The surface we want to cover belongs to a response regulator. It is made of helices, a strand and a connecting loop, and our binder is a nanobody. Every structure and outcome here is computed, so what I say about binding is a model's prediction, never a measurement.

Here is the target: MTRVMIVDDSEESRLLLKDFLLAHNHDVVGEASDGIEAIEKYYSIKPELIFLDLVMPNLDGLSVLKKIRSQDHSSKIIVITGNDDQNIFNECTKLGVLAFLIKPFNLNDVLDIIYFSNEITLMK

And here is the starting nanobody: QLQLVESGGGLVQAGGSLRLSCTASGSVLLAGWFRQGPGKEREFVAYIQWIIDSTYYADSVKGRFTISRDNAKNTLYLQMNSLKSEDTAVYYCAATGNDPDSEAVWGKGTRVTVSS

Modelled complex:
Amino acid sequence: MTRVMIVDDSEESRLLLKDFLLAHNHDVVGEASDGIEAIEKYYSIKPELIFLDLVMPNLDGLSVLKKIRSQDHSSKIIVITGNDDQNIFNECTKLGVLAFLIKPFNLNDVLDIIYFSNEITLMK
Amino acid sequence: QLQLVESGGGLVQAGGSLRLSCTASGSVLLAGWFRQGPGKEREFVAYIQWIIDSTYYADSVKGRFTISRDNAKNTLYLQMNSLKSEDTAVYYCAATGNDPDSEAVWGKGTRVTVSS
Repeated sequence: MTRVMIVDDSEESRLLLKDFLLAHNHDVVGEASDGIEAIEKYYSIKPELIFLDLVMPNLDGLSVLKKIRSQDHSSKIIVITGNDDQNIFNECTKLGVLAFLIKPFNLNDVLDIIYFSNEITLMK
Repeated sequence: QLQLVESGGGLVQAGGSLRLSCTASGSVLLAGWFRQGPGKEREFVAYIQWIIDSTYYADSVKGRFTISRDNAKNTLYLQMNSLKSEDTAVYYCAATGNDPDSEAVWGKGTRVTVSS
């Protein structure tokens, strides 16, 4: 049972991922549709794991990532993106992103990432 | 069922280098190295997301250790440079792949001893 926040401007994409996570016994404790909402909810909810889409209105996902990492290095962040831009991957990796999901992705990959991320945490 | 076999452990002097290998019997999505030193809990070392070649390191090994993989050989590597006595441990590879309720599969471990 992982406390998950989903950040994506696509309501359809958020609902699909949320329903999948709930069906597999993960708690979706928050959702955000833009970067400003994401930062506000991050601080109030303090999720264990964040799925973060990089392309959003108002404040993009890379800016959200930088803001979170300025104050918190412990939360686990998984980036969702439609692009395989190596410069973006490199920058996200320097900011401690745990994994990437490149659209279109297999929803079972989500479960494998969560499982492995929890193994890392338990072994600390 | 996915199986993992580590190799490459041994005795090495401080400041030296060693390369560990972990060969997988099937498809790998996520793979990593963990270690357990004498009298310590097992700890994370490095992790790779296989398909996109995205890597991730524990702070204690950044700049000294490099994780990589070879798709043709279905093999995970850990290049360990500038070794310290604190790196003495049994090193385990772990991976996930084919199972929808994925549990990590663990190798049996390979011992690395760093002497001064």

Numbering runs sequentially along each chain, without an antibody scheme. Substitutions are always in the binder, and the residues they touch are always the target's.

We begin with p.Ser102Gly/p.Ala104Val. The starting design cannot be placed reliably, so neither old residue has contacts to report. Carrying this pair, the binder is predicted to bind better, and it becomes the running best. Val104 rests against the target's Tyr115 and Phe116, while Gly102 grazes Leu111, Asp112 and Tyr115. Valine plausibly offers those rings more nonpolar surface, though either substitution could be responsible.

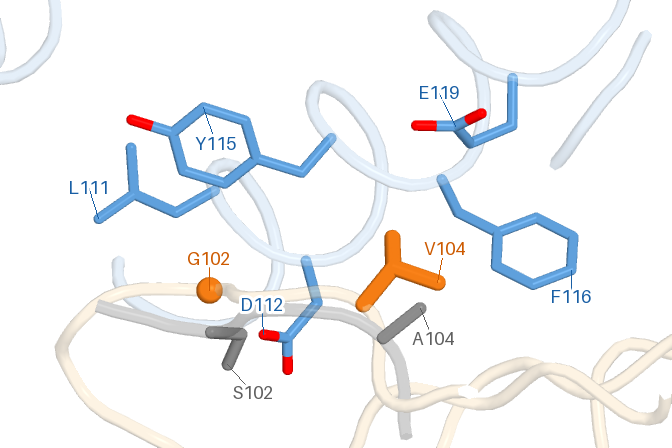
Here is p.Ser102Gly/p.Ala104Val, with old side chains gray, new ones orange, and target residues, including Tyr115 and Phe116, blue. Each close-up shows one of several predicted models, with close polar atoms joined by dashes; the text follows the consensus of the predictions, so the two can differ.

Next comes p.Ser54Thr, where the serine lies against the target's Phe100. Here is the call: predicted binding is up, and we keep the threonine. It only brushes Gln86, Phe89 and Phe100, so the contacts do not explain the gain.

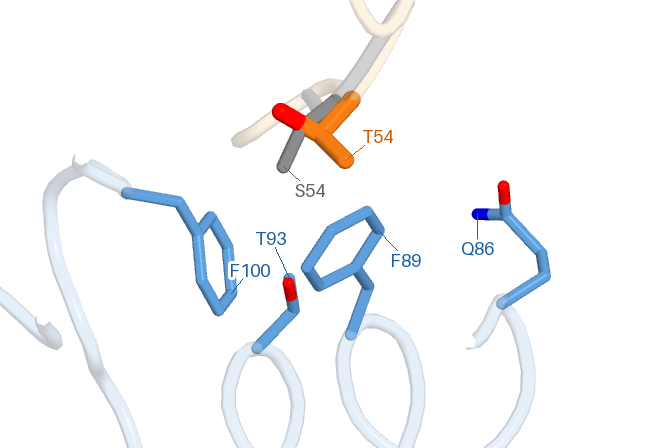
We see p.Ser54Thr beside target Gln86, Phe89, Thr93 and Phe100.

Round three is p.Leu29Gly/p.Asp101Ser. Leu29 leans on the target's Asp109 and Asp112, and Asp101 skims Tyr115. By the model's reckoning, this variant is a weaker binder than the running best. Gly29 hardly reaches Asp112, and Ser101 still skims Tyr115. Losing the leucine's bulk may outweigh the new contacts made by binder Leu30, Ile52 and Tyr56.

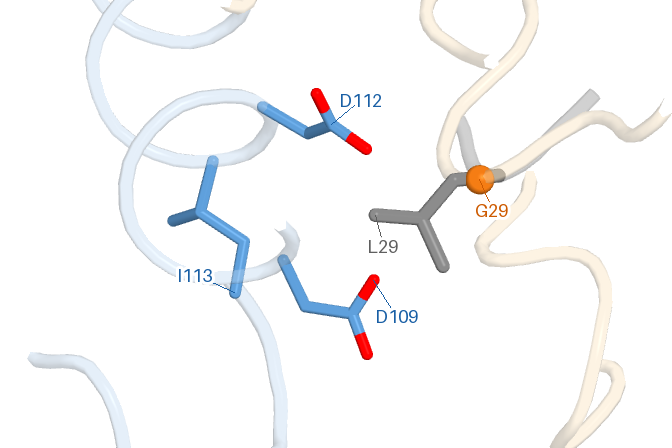
This is p.Leu29Gly with target Asp109, Asp112 and Ile113.

Now take p.Val28Leu/p.Val104Ala. Val28 has no lasting contact, while Val104 sits on the target's Tyr115 and Phe116. Grafting the pair onto the running best greatly loosens its predicted grip. No reliable placement remains, and I suspect the shortened side chain at 104, which offers the rings less to rest on.

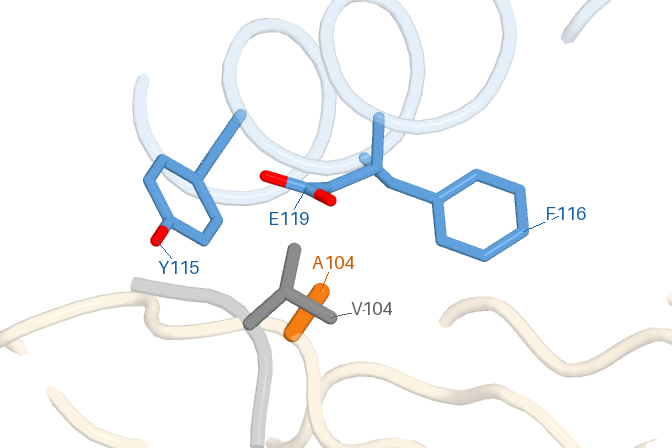
Target Tyr115, Phe116 and Glu119 appear around p.Val104Ala.

In p.Leu29Gly/p.Val104Ala, we replace both the leucine on the target's Asp109 and Asp112 and the valine on Tyr115 and Phe116. As for this variant, it is expected to bind far more loosely than the running best, and its position is uncertain. Gly29 allowed a defined complex in round three, so suspicion again falls on Ala104.

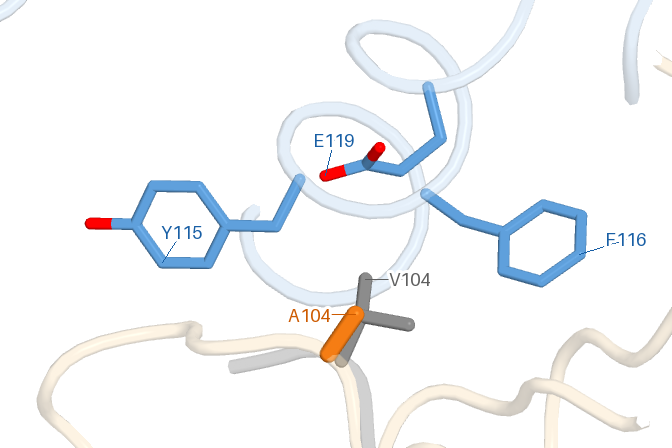
Laid onto the earlier design's pose, p.Val104Ala appears with target Tyr115, Phe116 and Glu119.

Round six, p.Gly97Lys, changes a glycine that grazes the target's Asp112. Carrying it, the binder is predicted to bind worse than the running best. Lys97 also just grazes Asp112, forming no salt bridge, although binder Val104 gains contact with Glu119. Perhaps this loop needs glycine's small size or backbone freedom.

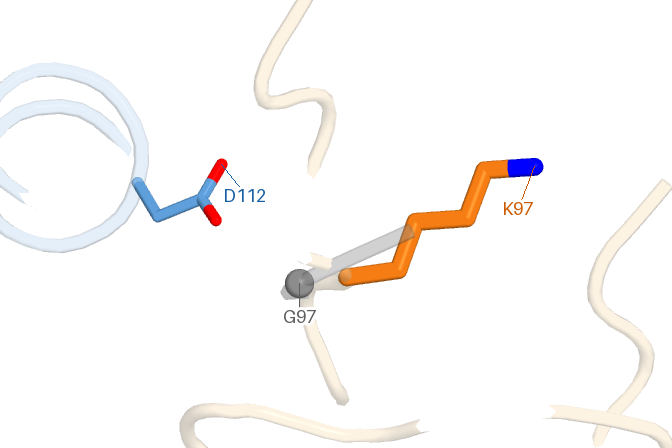
Here p.Gly97Lys is drawn with target Asp112.

Consider p.Tyr56Met/p.Thr96Lys. Tyr56 lies against the target's Thr93 and Leu98. Thr96 hydrogen-bonds to Asp112 and nestles against it and Phe116. The call for this pair is that predicted binding is sharply down. With no dependable complex to inspect, I can only suggest that lysine fits poorly in threonine's place, or that the tyrosine ring is missed.

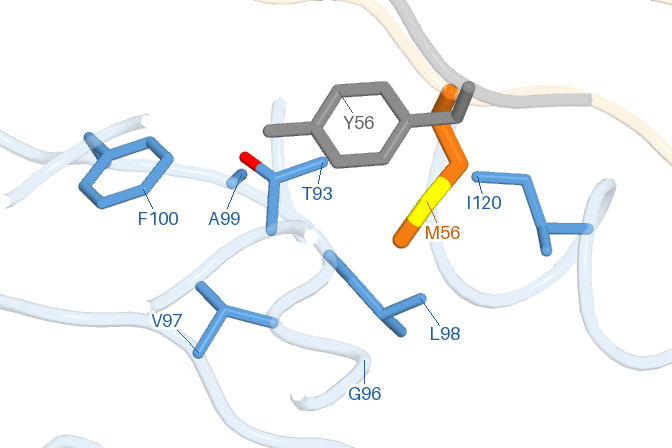
We see p.Tyr56Met among target residues including Thr93 and Leu98.

With p.Gly97Ser/p.Gly102Leu we change two glycines, both lightly touching the target's Asp112, with Gly102 also near Leu111 and Tyr115. The model reckons this a weaker binder than the running best. Ser97 still grazes Asp112, and Leu102 now presses on Leu111 and Tyr115. That added packing may not repay the loss of loop flexibility.

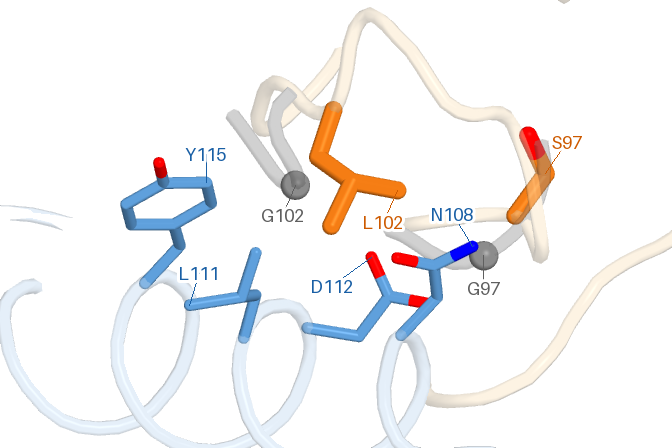
This is p.Gly97Ser/p.Gly102Leu with target Asn108, Leu111, Asp112 and Tyr115.

Round nine is p.Val28Leu/p.Ile51Asn, and neither old residue touches the target consistently. Grafting these onto the running best greatly improves its computed grip, so both go forward. Neither new residue makes a lasting contact either, and binder Tyr47 even loses its packing against Leu98. The contacts leave this unexplained, though an effect on loop shape is possible.

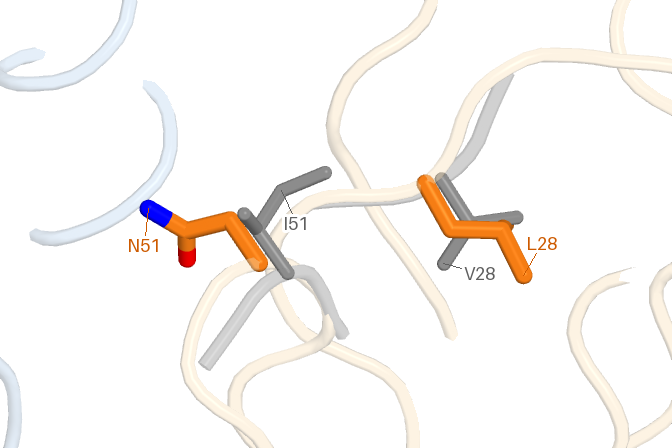
Here is p.Val28Leu/p.Ile51Asn, with no target residue close enough to draw.

We turn to p.Thr55Ala/p.Gly102Phe. Thr55 brushes the target's Thr93, and Gly102 brushes Leu111, Asp112 and Tyr115. For this pair, the prediction is looser binding than the running best. Ala55 still brushes Thr93, Phe102 settles against Asn108, Leu111 and Tyr115, and binder Tyr47 regains its packing with Leu98. Again, glycine's flexibility may be worth more than extra contact, though Ala55 could contribute.

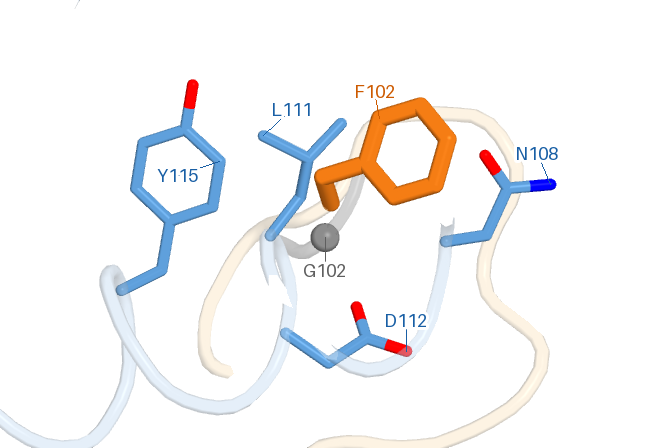
Target Asn108, Leu111, Asp112 and Tyr115 accompany p.Gly102Phe.

Then there is p.Leu29Arg/p.Gly102Asp, replacing the leucine on the target's Asp109 and Asp112 and that same lightly touching glycine. Carrying both, the binder is predicted to bind far worse than the running best. Arg29 forms a salt bridge with Asp112, while Asp102 merely skims Tyr115. Binder Leu30, Tyr47 and Thr54 gain contacts, but Tyr56 loses its packing on Thr93 and its hydrogen bond to Leu98. Those losses, or a new acid near an acidic helix, may outweigh the bridge.

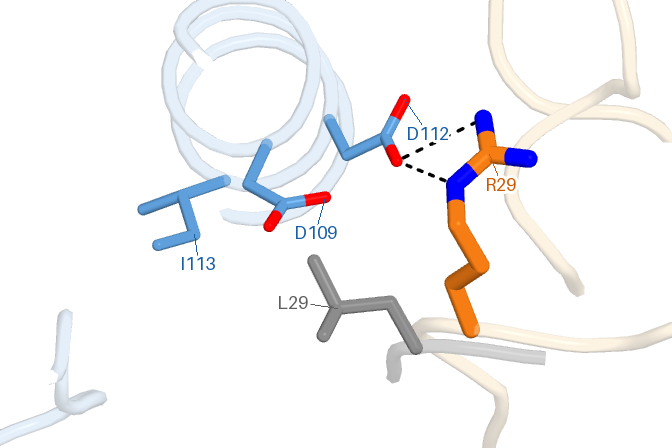
We see p.Leu29Arg beside target Asp109, Asp112 and Ile113.

Round twelve brings p.Ala94Leu/p.Thr96Leu. Ala94 just reaches the target's Phe116, while Thr96 sits against that ring and hydrogen-bonds to Asp112. Here the call is that computed binding is steeply down. The binder has no trustworthy placement. Leucine lacks threonine's hydroxyl, and two larger side chains may crowd the helix.

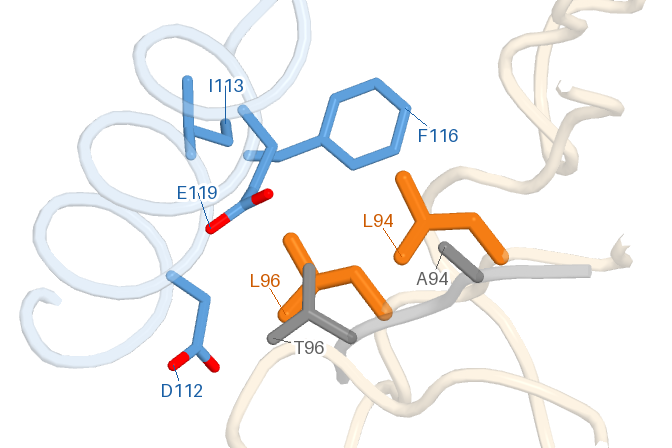
This is p.Ala94Leu/p.Thr96Leu with target Asp112, Ile113, Phe116 and Glu119.

Now for p.Gln49Met. The glutamine lies along the target's Ala99 and Phe100 and hydrogen-bonds to the backbone of Phe100. By the model's reckoning, the variant is weaker than the running best. Methionine keeps both packing partners but loses the hydrogen bond, which suggests that the amide matters at this strand.

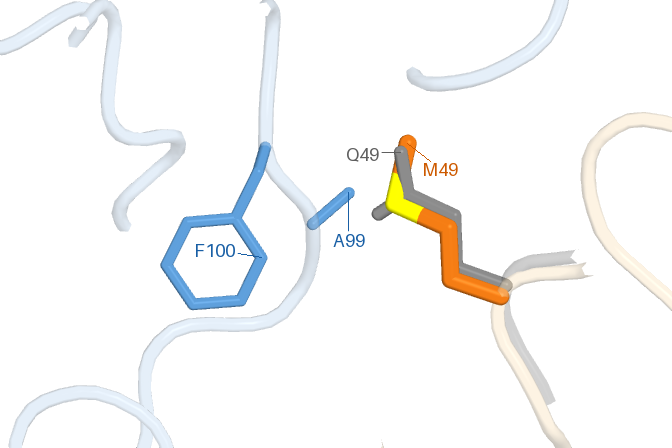
Here p.Gln49Met appears with target Ala99 and Phe100.

In p.Leu29Tyr we return to the leucine resting on the target's Asp109 and Asp112. Grafting tyrosine in leaves the predicted grip about unchanged, and the running best keeps leucine. Tyr29 holds both contacts, adds Ile113 and hydrogen-bonds to the backbone of Phe100, while binder Gln49 loses its packing with Ala99. The gains and the loss may cancel.

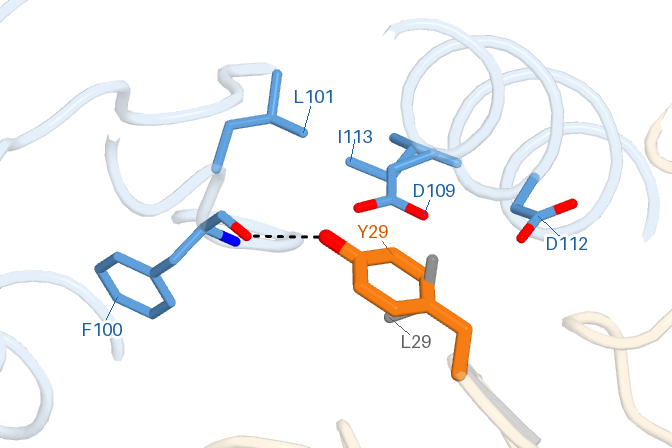
We see p.Leu29Tyr among target residues including Phe100, Asp109, Asp112 and Ile113.

Next is p.Leu30Thr/p.Tyr56Leu. Leu30 sits on the target's Ile113 and Phe116. Tyr56 lies against Thr93 and Leu98, hydrogen-bonding to the latter's backbone. As for this pair, the model has it binding far more loosely than the running best. Thr30 keeps its partners, but Leu56 meets only Gly96. Binder Tyr47, Thr54 and Ala94 gain contacts, yet these probably cannot replace the tyrosine's ring and hydrogen bond. The more polar Thr30 may cost something too.

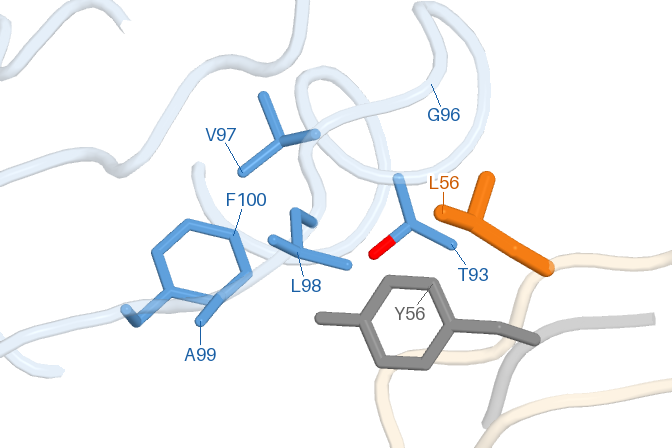
This is p.Tyr56Leu with target residues including Thr93, Gly96 and Leu98.

Take p.Ile52Tyr/p.Thr96Leu. Ile52 rests on the target's Phe89 and Phe100, and Thr96 has its hydrogen bond to Asp112 and its contact with Phe116. Carrying these substitutions, the binder is predicted to bind far worse than the running best. No dependable complex emerges. That happens whenever Thr96 is replaced, which points toward the threonine, though Tyr52 might also be too large.

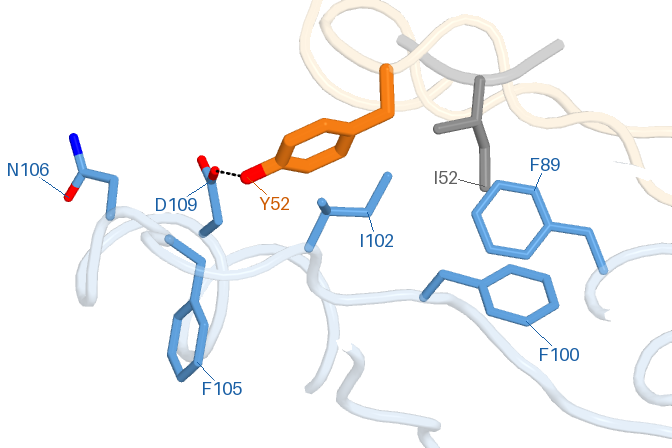
Here is p.Ile52Tyr among target residues including Phe89, Phe100 and Ile102.

So the best design overall comes from round nine. It carries p.Val28Leu/p.Ile51Asn/p.Ser54Thr/p.Ser102Gly/p.Ala104Val, has a confidently modelled interface, and is predicted to bind far better than the start.

Here is its sequence: QLQLVESGGGLVQAGGSLRLSCTASGSLLLAGWFRQGPGKEREFVAYIQWNIDTTYYADSVKGRFTISRDNAKNTLYLQMNSLKSEDTAVYYCAATGNDPDGEVVWGKGTRVTVSS

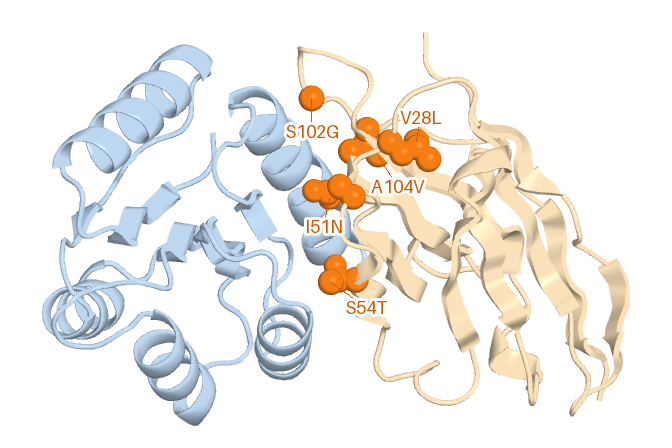
The whole final complex shows the target in pale blue and the binder in pale orange, with side chains that differ from the start as orange spheres.

What does this target want? The predictions favor nonpolar and aromatic side chains over the helix bearing its Phe116. Binder Leu30, Phe34, Tyr47 and Val104 gather around that ring, while Phe44, Trp106 and Arg42 extend the cover toward the target's Ile120 and Met123. Beside the target's Asp112, they favor a small hydrogen-bonding threonine at binder position 96, and leucine or tyrosine at 29. Along the loop and strand, they favor hydrogen bonds to the target's backbone from binder Tyr47, Gln49 and Tyr56, with the nonpolar Ile52 against the target's phenylalanines.

They also favor binder Thr54, glycines at 97 and 102, and Leu28 together with Asn51, although none makes much contact. They argue against removing the amide at 49 and, less cleanly because those substitutions come in pairs, against shrinking Val104 or replacing Thr96 or Tyr56. And avoid adding positive charge simply because the target's aspartates are nearby: every variant here that does so is predicted to bind worse.